# Side-chain substitutions in a nanobody against ribosomal protein bS20

The surface considered here is a helical face of bS20, a protein of the bacterial small ribosomal subunit. It mixes hydrophobic side chains, including several methionines and a tyrosine, with small polar residues and charged groups of both signs. The binder is a nanobody (VHH) of 120 residues. All structures and binding outcomes described below come from computational prediction, and none has been measured.

Target sequence: MANTKQAKKRVRQAEKHRQHNASMRSMLRTYIKKVAAAITTGDQQVALSALREATPVIDSMVNKKIIHRNKAARHKSRLTAHIKKMGEQSSAAASK

Starting nanobody: QVQLQESGGGLVQPGGSLRLSCTASESISSFRAIGWYRQISGKERELVARIFSSVGLIDYSDSVKGRFTITRDNTKNTVYLQMNSLKRGDTAVYYCNAILLRNGELSPIWGQGTQVTVSS

In silico complex, binder last:
């Protein structure tokens, strides 16, 4: 009867990978929080800058298979749309 | 290869202060982030404080807010952690961590760690 020796090895390797990548996951979470906070305060330029810095982090984590590309696409799409809406309101006021 | 050198750890009484230093072998302005993690005995590494290089964002764990301050000196390629009002629960090995972007790939770099012990 085959035993669980290979399954135990895979669990140990998965834990090691999670610990090794902890700073990258934490960094992504911080970038997303900062974009959300900037949107809340209404400062479009800060929010744009934060999203631009978050994008290569998100892409690298997809490439490393740390997050699924569909989750990454949802994060980028939702944040981009909200920031764009801020700019439309500001631009409309200025054009008058 | 980027290297990180920590210093400033030691023994201190509760309520005391220490300043940790982390010096990089390259310009820290090119890093995506640089800062500090700690490992309390028997636990996993946890974030303490971190500076993001391009927008000046600073991230503190809730357990150290108001007591610890992270700063940087780009001319010395050094990041400092000023630790005030130290508690016995702050006893840990403190690690410098940097996150670099090289050839389109992010990678973490870790220092060797410096022991901070808060004990009377």

Nanobody residues are numbered sequentially along the chain, without an antibody numbering scheme. Each design is made from the best sequence so far, called the current lead, and is compared with it. The first lead is the starting nanobody, which the prediction cannot place on the target with confidence.

## Design 1: L106->P and P108->A

Pairing L106->P with P108->A in the nanobody's CDR3 gives a predicted loss. In effect a proline moves two places along the loop, restricting the backbone at 106 and freeing it at 108. Neither this design nor its parent has a reliable binding geometry, so no contact can account for the difference, and the starting sequence is kept.

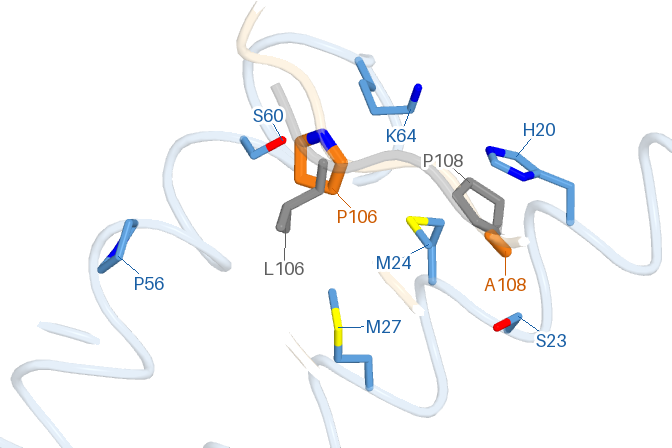
L106->P and P108->A are shown with target residues including H20, M24, M27 and S60, with old side chains in gray, new ones in orange and the target's residues in blue. Dashes in these pictures mark polar contacts in a single prediction; the text follows the consensus of the predictions, so the two can differ.

## Design 2: R32->I and E105->Y

R32->I in CDR1, together with E105->Y in CDR3, is expected to hurt. Two charged side chains give way to a branched hydrocarbon and an aromatic ring. Such groups generally pay off when they can be buried, but the nanobody's placement remains too uncertain to tell whether they are. Both substitutions are dropped.

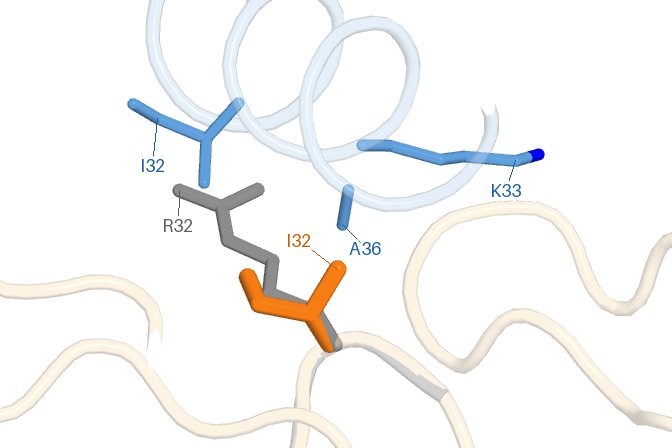
R32->I is shown with the target's I32, K33 and A36, with the old binder superimposed on the new pose.

## Design 3: I99->P

On its own, I99->P in CDR3 produces a predicted loss. Proline removes a backbone hydrogen-bond donor and replaces a projecting hydrophobic side chain with a compact ring. Either could matter, although without a dependable model of the complex the cause stays open. The current lead keeps I99.

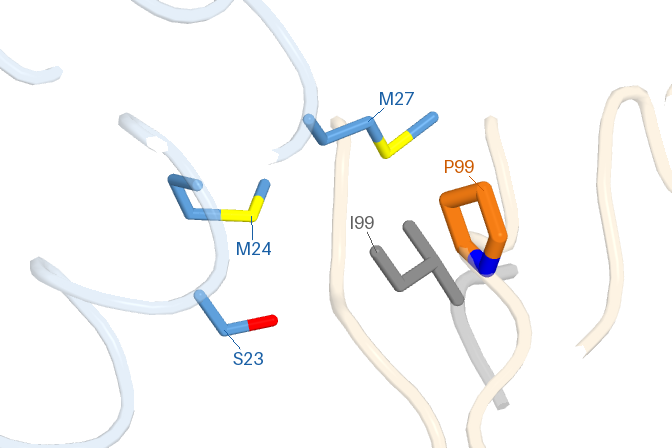
I99->P is shown with the target's S23, M24 and M27.

## Design 4: R32->Y and P108->K

The combination of R32->Y and P108->K is expected to hurt binding. It takes a positive charge from CDR1 and adds one to CDR3, where flexible lysine replaces rigid proline. Again no trustworthy interface emerges to explain the result, and the pair is set aside.

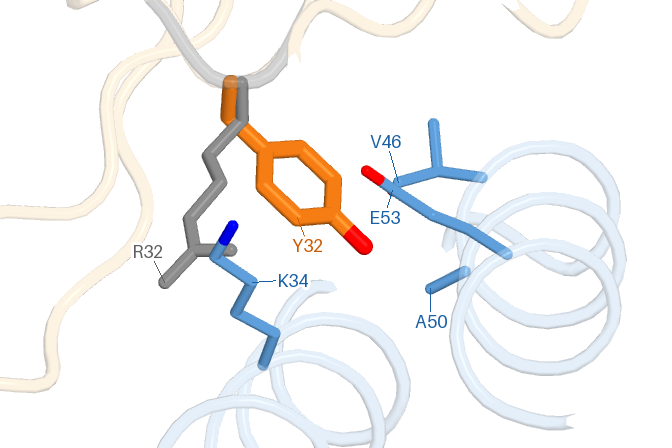
R32->Y is shown with the target's K34, V46, A50 and E53, with the old binder superimposed on the new pose.

## Design 5: L106->W and P108->Y

A predicted loss follows from L106->W and P108->Y, which put two large aromatic rings into CDR3. The added bulk does not settle the nanobody on any well-defined site, so there are no contacts to interpret. The starting sequence remains the current lead.

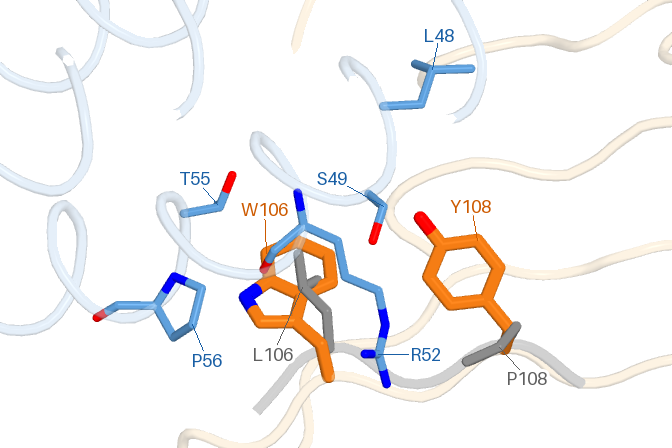
L106->W and P108->Y are shown with the target's L48, S49, R52, T55 and P56, with the old binder superimposed on the new pose.

## Design 6: R50->Y and S54->L

In CDR2, R50->Y and S54->L together are expected to hurt. The loop loses a positive charge and becomes more hydrophobic, while its position on the target stays unresolved. Neither substitution can be blamed separately, and neither is retained.

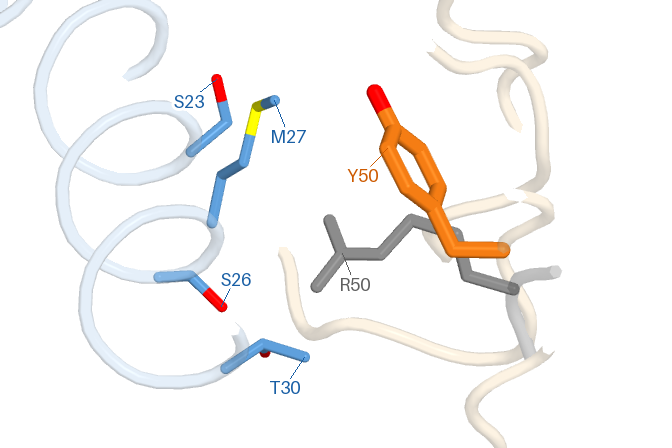
R50->Y is shown with the target's S23, S26, M27 and T30.

## Design 7: S54->R and L57->M

S54->R and L57->M, both in CDR2, bring a predicted gain. The nanobody now adopts a credible pose. Its R54 lies against the target's E53 and forms a salt bridge with it, while its M57 rests on the target's T30 and K34.

Arginine supplies reach and a complementary charge that serine lacks. Methionine is unbranched and more flexible than leucine, which may let it follow the threonine methyl group and the hydrocarbon stem of the lysine. Because the two arrive together, the credit cannot be divided. Both enter the current lead.

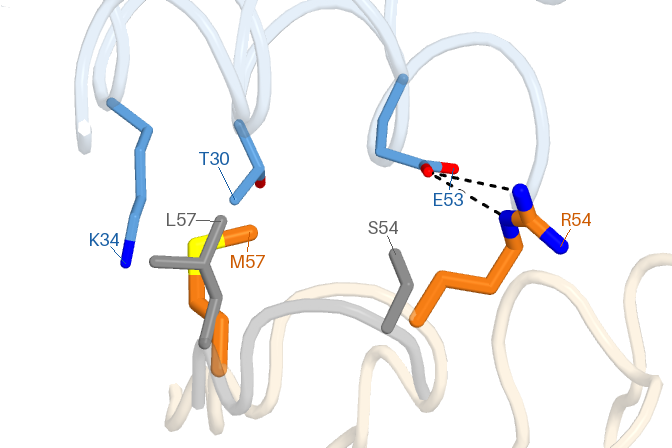
S54->R and L57->M are shown with the target's T30, K34 and E53.

## Design 8: V55->I

The single CDR2 substitution V55->I yields a large predicted gain. Valine packs only against the target's E53. Isoleucine keeps that contact, extends to T30, Y31 and K34, and makes a backbone hydrogen bond with K34. One extra methylene group appears to let the residue bridge the space between the target's helices.

Contacts shift elsewhere too. The nanobody's R32 gains a backbone hydrogen bond with the target's Y31, its R45 meets Q19 and its L106 meets S60, while its N97 loses a hydrogen bond to S23. The benefit may therefore include a better seating of the whole domain. I55 is carried forward.

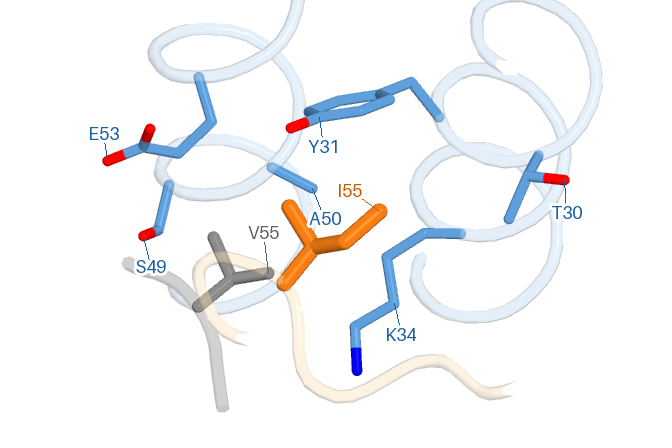
V55->I is shown with target residues including T30, Y31, K34, A50 and E53.

## Design 9: D59->R and L106->F

D59->R in CDR2 and L106->F in CDR3 cause a large predicted loss. In the current lead, D59 touches and hydrogen-bonds to the target's T30. L106 sits among the target's M24, M27, V57 and S60, with backbone hydrogen bonds to S60 and K64. After the substitutions, the complex can no longer be modelled with confidence.

Reversing the charge at 59 may be unfavorable beside the target's lysines, and a rigid phenyl ring may fit poorly where leucine sits. Either explanation could suffice, and the lead is unchanged.

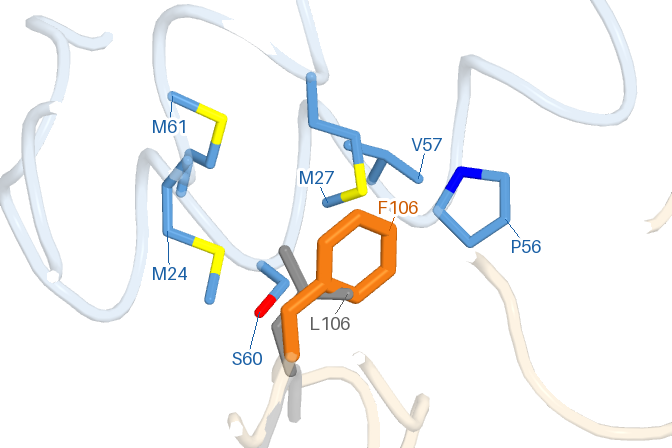
L106->F is shown with target residues including M24, M27, V57 and S60, with the variant superimposed on the earlier design's pose.

## Design 10: L101->I and L106->M

Though chemically conservative, L101->I and L106->M in CDR3 are expected to hurt greatly. L101 packs against the target's P56, whereas isoleucine only grazes P56 and V57. At 106, methionine keeps the contacts with the target's M24 and V57 and the backbone bond to S60, but gives up packing on M27 and S60 and the bond to K64.

An unfavorable approach between the nanobody's E44 and the target's E15 disappears, without rescuing the design. The thinner packing suggests that side-chain shape matters here as well as hydrophobicity. Both leucines stay.

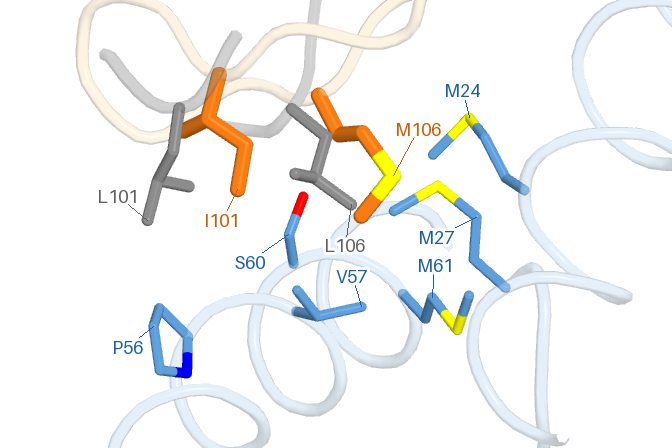
L101->I and L106->M are shown with target residues including M24, M27, P56, V57 and S60.

## Design 11: R50->Y and L101->V

With R50->Y in CDR2 and L101->V in CDR3, the predicted loss is large. In the current lead, R50 hydrogen-bonds to the target's S23 and S26, including the backbone of S23, and lies against M27, while L101 covers P56. The variant has no dependable pose.

Tyrosine cannot reproduce arginine's spread of hydrogen-bond donors, and valine is shorter than leucine. R50->Y has now featured in two predicted losses, but each time with a partner, so its own cost is uncertain. The pair is discarded.

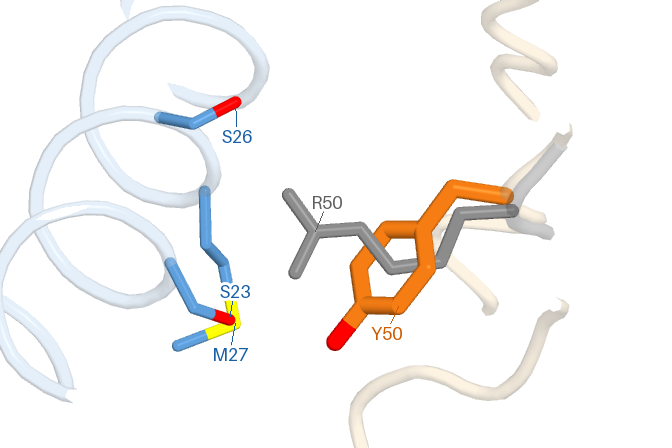
R50->Y is shown with the target's S23, S26 and M27, with the variant superimposed on the earlier design's pose.

## Design 12: I55->P and L101->M

I55->P in CDR2 and L101->M in CDR3 amount to a predicted loss. Neither new residue holds a stable contact with the target, so I55's interactions with T30, Y31, K34 and E53 vanish, along with L101's packing on P56. The nanobody's R32 also loses its links to the target's Y31 and E53.

New hydrogen bonds from the nanobody's Y37 and R50 to the target's S26, and relief of the repulsion at its E44, do not compensate. Proline probably lacks the reach of isoleucine, though methionine may share the blame. The current lead stands.

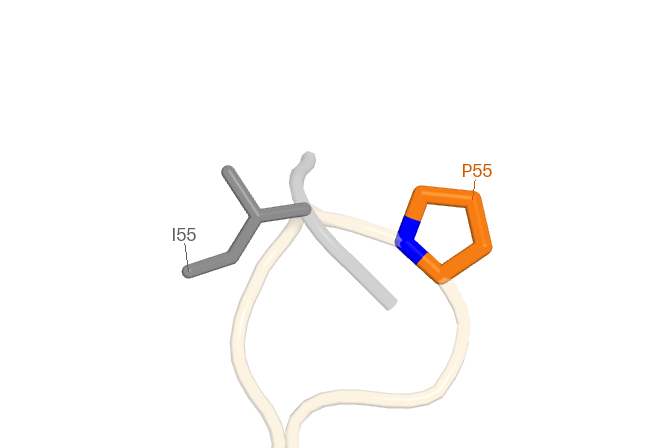
I55->P is shown with the old binder superimposed on the new pose, with no target residue near enough to be drawn.

## Design 13: R32->Q and F52->A

R32->Q in CDR1 and F52->A in CDR2 are expected to help. R32 makes a salt bridge and a hydrogen bond with the target's E53. Glutamine gives these up, keeps the backbone bond to Y31 and packs against M27 and Y31. Position 52, where phenylalanine covers the target's M27, T30 and Y31, now touches only Y31.

Around them, the nanobody's A33 reaches M27, its R50 moves its backbone-directed hydrogen bond from S23 to S26 and packs on S26, and its E44 no longer crowds the target's E15. I55 loses contact with T30. Removing the phenyl ring may let neighboring residues settle closer, although neither substitution is tested alone. Both join the current lead.

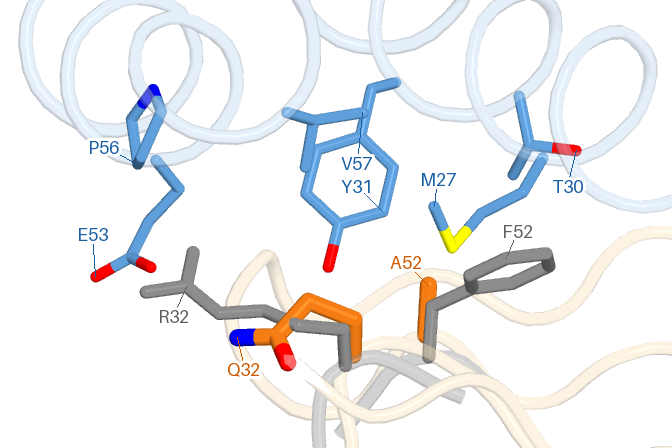
R32->Q and F52->A are shown with target residues including M27, T30, Y31 and E53.

## Design 14: A52->G and P108->A

A large predicted loss accompanies A52->G in CDR2 and P108->A in CDR3. Glycine loses alanine's contact with the target's Y31. P108 packs against the target's H20 and M24, of which alanine retains only H20.

The nanobody's I55 also comes away from the target's Y31, K34 and A50, and new contacts from Q32 to Y31 and V57, and from M57 to Y31, do not make up for it. Both substitutions trim a side chain and loosen the backbone, which may unsettle the loops. Neither is kept.

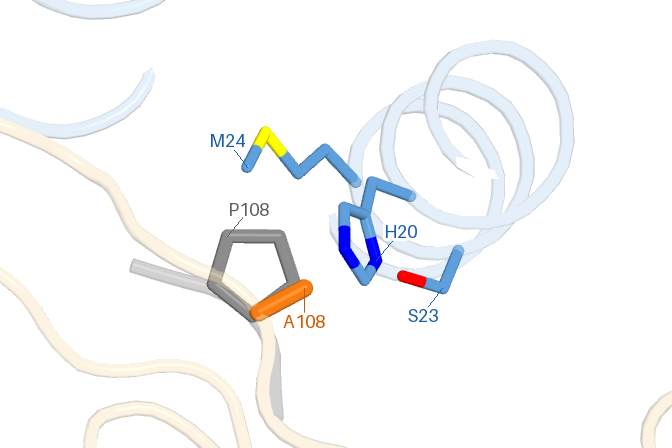
P108->A is shown with the target's H20, S23 and M24.

## Design 15: P108->G

Taken alone, P108->G in CDR3 is expected to hurt. Glycine merely brushes the target's H20 and M24, where proline packs against both. The nanobody's W110 loses its hydrogen bond to H20, and its R50 leaves T30 as I55 regains it. The cost can be assigned to position 108, plausibly through lost packing and added flexibility, and proline stays.

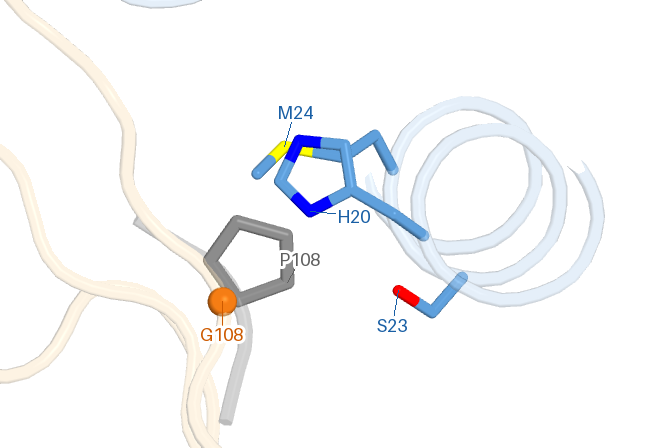
P108->G is shown with the target's H20, S23 and M24.

## Design 16: S53->P and P108->S

S53->P in CDR2 with P108->S in CDR3 leaves predicted binding essentially unchanged. The nanobody's residue 53 has no persistent contact with the target in either form. S108 keeps the packing on the target's H20, loses M24 and adds a hydrogen bond to S23.

Proline at 108 is thus replaceable in this context. The hydroxyl may repay the lost packing in a way glycine and alanine cannot, although a contribution from the new proline at 53 is also possible. The current lead is retained.

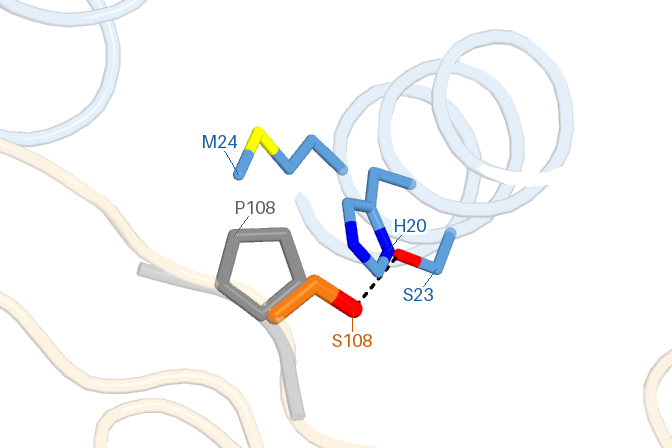
P108->S is shown with the target's H20, S23 and M24.

## The resulting nanobody and what the target favors

The best design overall is design 13, which carries R32->Q, F52->A, S54->R, V55->I and L57->M. It shows a large predicted gain over the starting nanobody and has a confidently modelled interface.

Final nanobody: QVQLQESGGGLVQPGGSLRLSCTASESISSFQAIGWYRQISGKERELVARIASRIGMIDYSDSVKGRFTITRDNTKNTVYLQMNSLKRGDTAVYYCNAILLRNGELSPIWGQGTQVTVSS

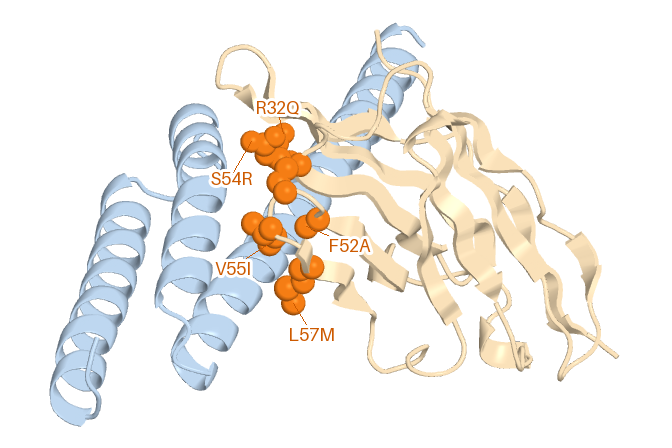
The final complex is shown with the target in pale blue, the nanobody in pale orange and the side chains that differ from the start as orange spheres.

The predictions favor a CDR2 fitted closely to the target's helices. The clearest preference is for isoleucine at 55, filling the space among the target's Y31, K34, A50 and E53. Beside it, they favor arginine at 54 opposite the target's E53, together with flexible methionine at 57 along T30, K33 and K34. Glutamine at 32 and alanine at 52 are favored as a pair around the target's Y31 and M27.

In CDR3, the modelled interface rests on aliphatic side chains: I99 on the target's S23, M24 and M27, L101 on P56, and L106 among M24, M27, V57, S60 and M61. Position 108 seems to need either proline's packing or a compensating polar contact.

Polar and framework residues complete the site. The nanobody's R50 hydrogen-bonds to the target's S26 and T30, its Y37 to S26 and its W110 to H20. Its acidic E44, D59 and E105 pair with the target's R18, K33 and K64, respectively.

The predictions argue most directly against proline at 99 and glycine at 108. On the weaker evidence of paired substitutions, they also disfavor replacing either leucine at 101 or 106, tyrosine at 50, glycine at 52, proline at 55 and a positive charge at 59. Overall they favor side chains of well-matched size and charge over added aromatic bulk.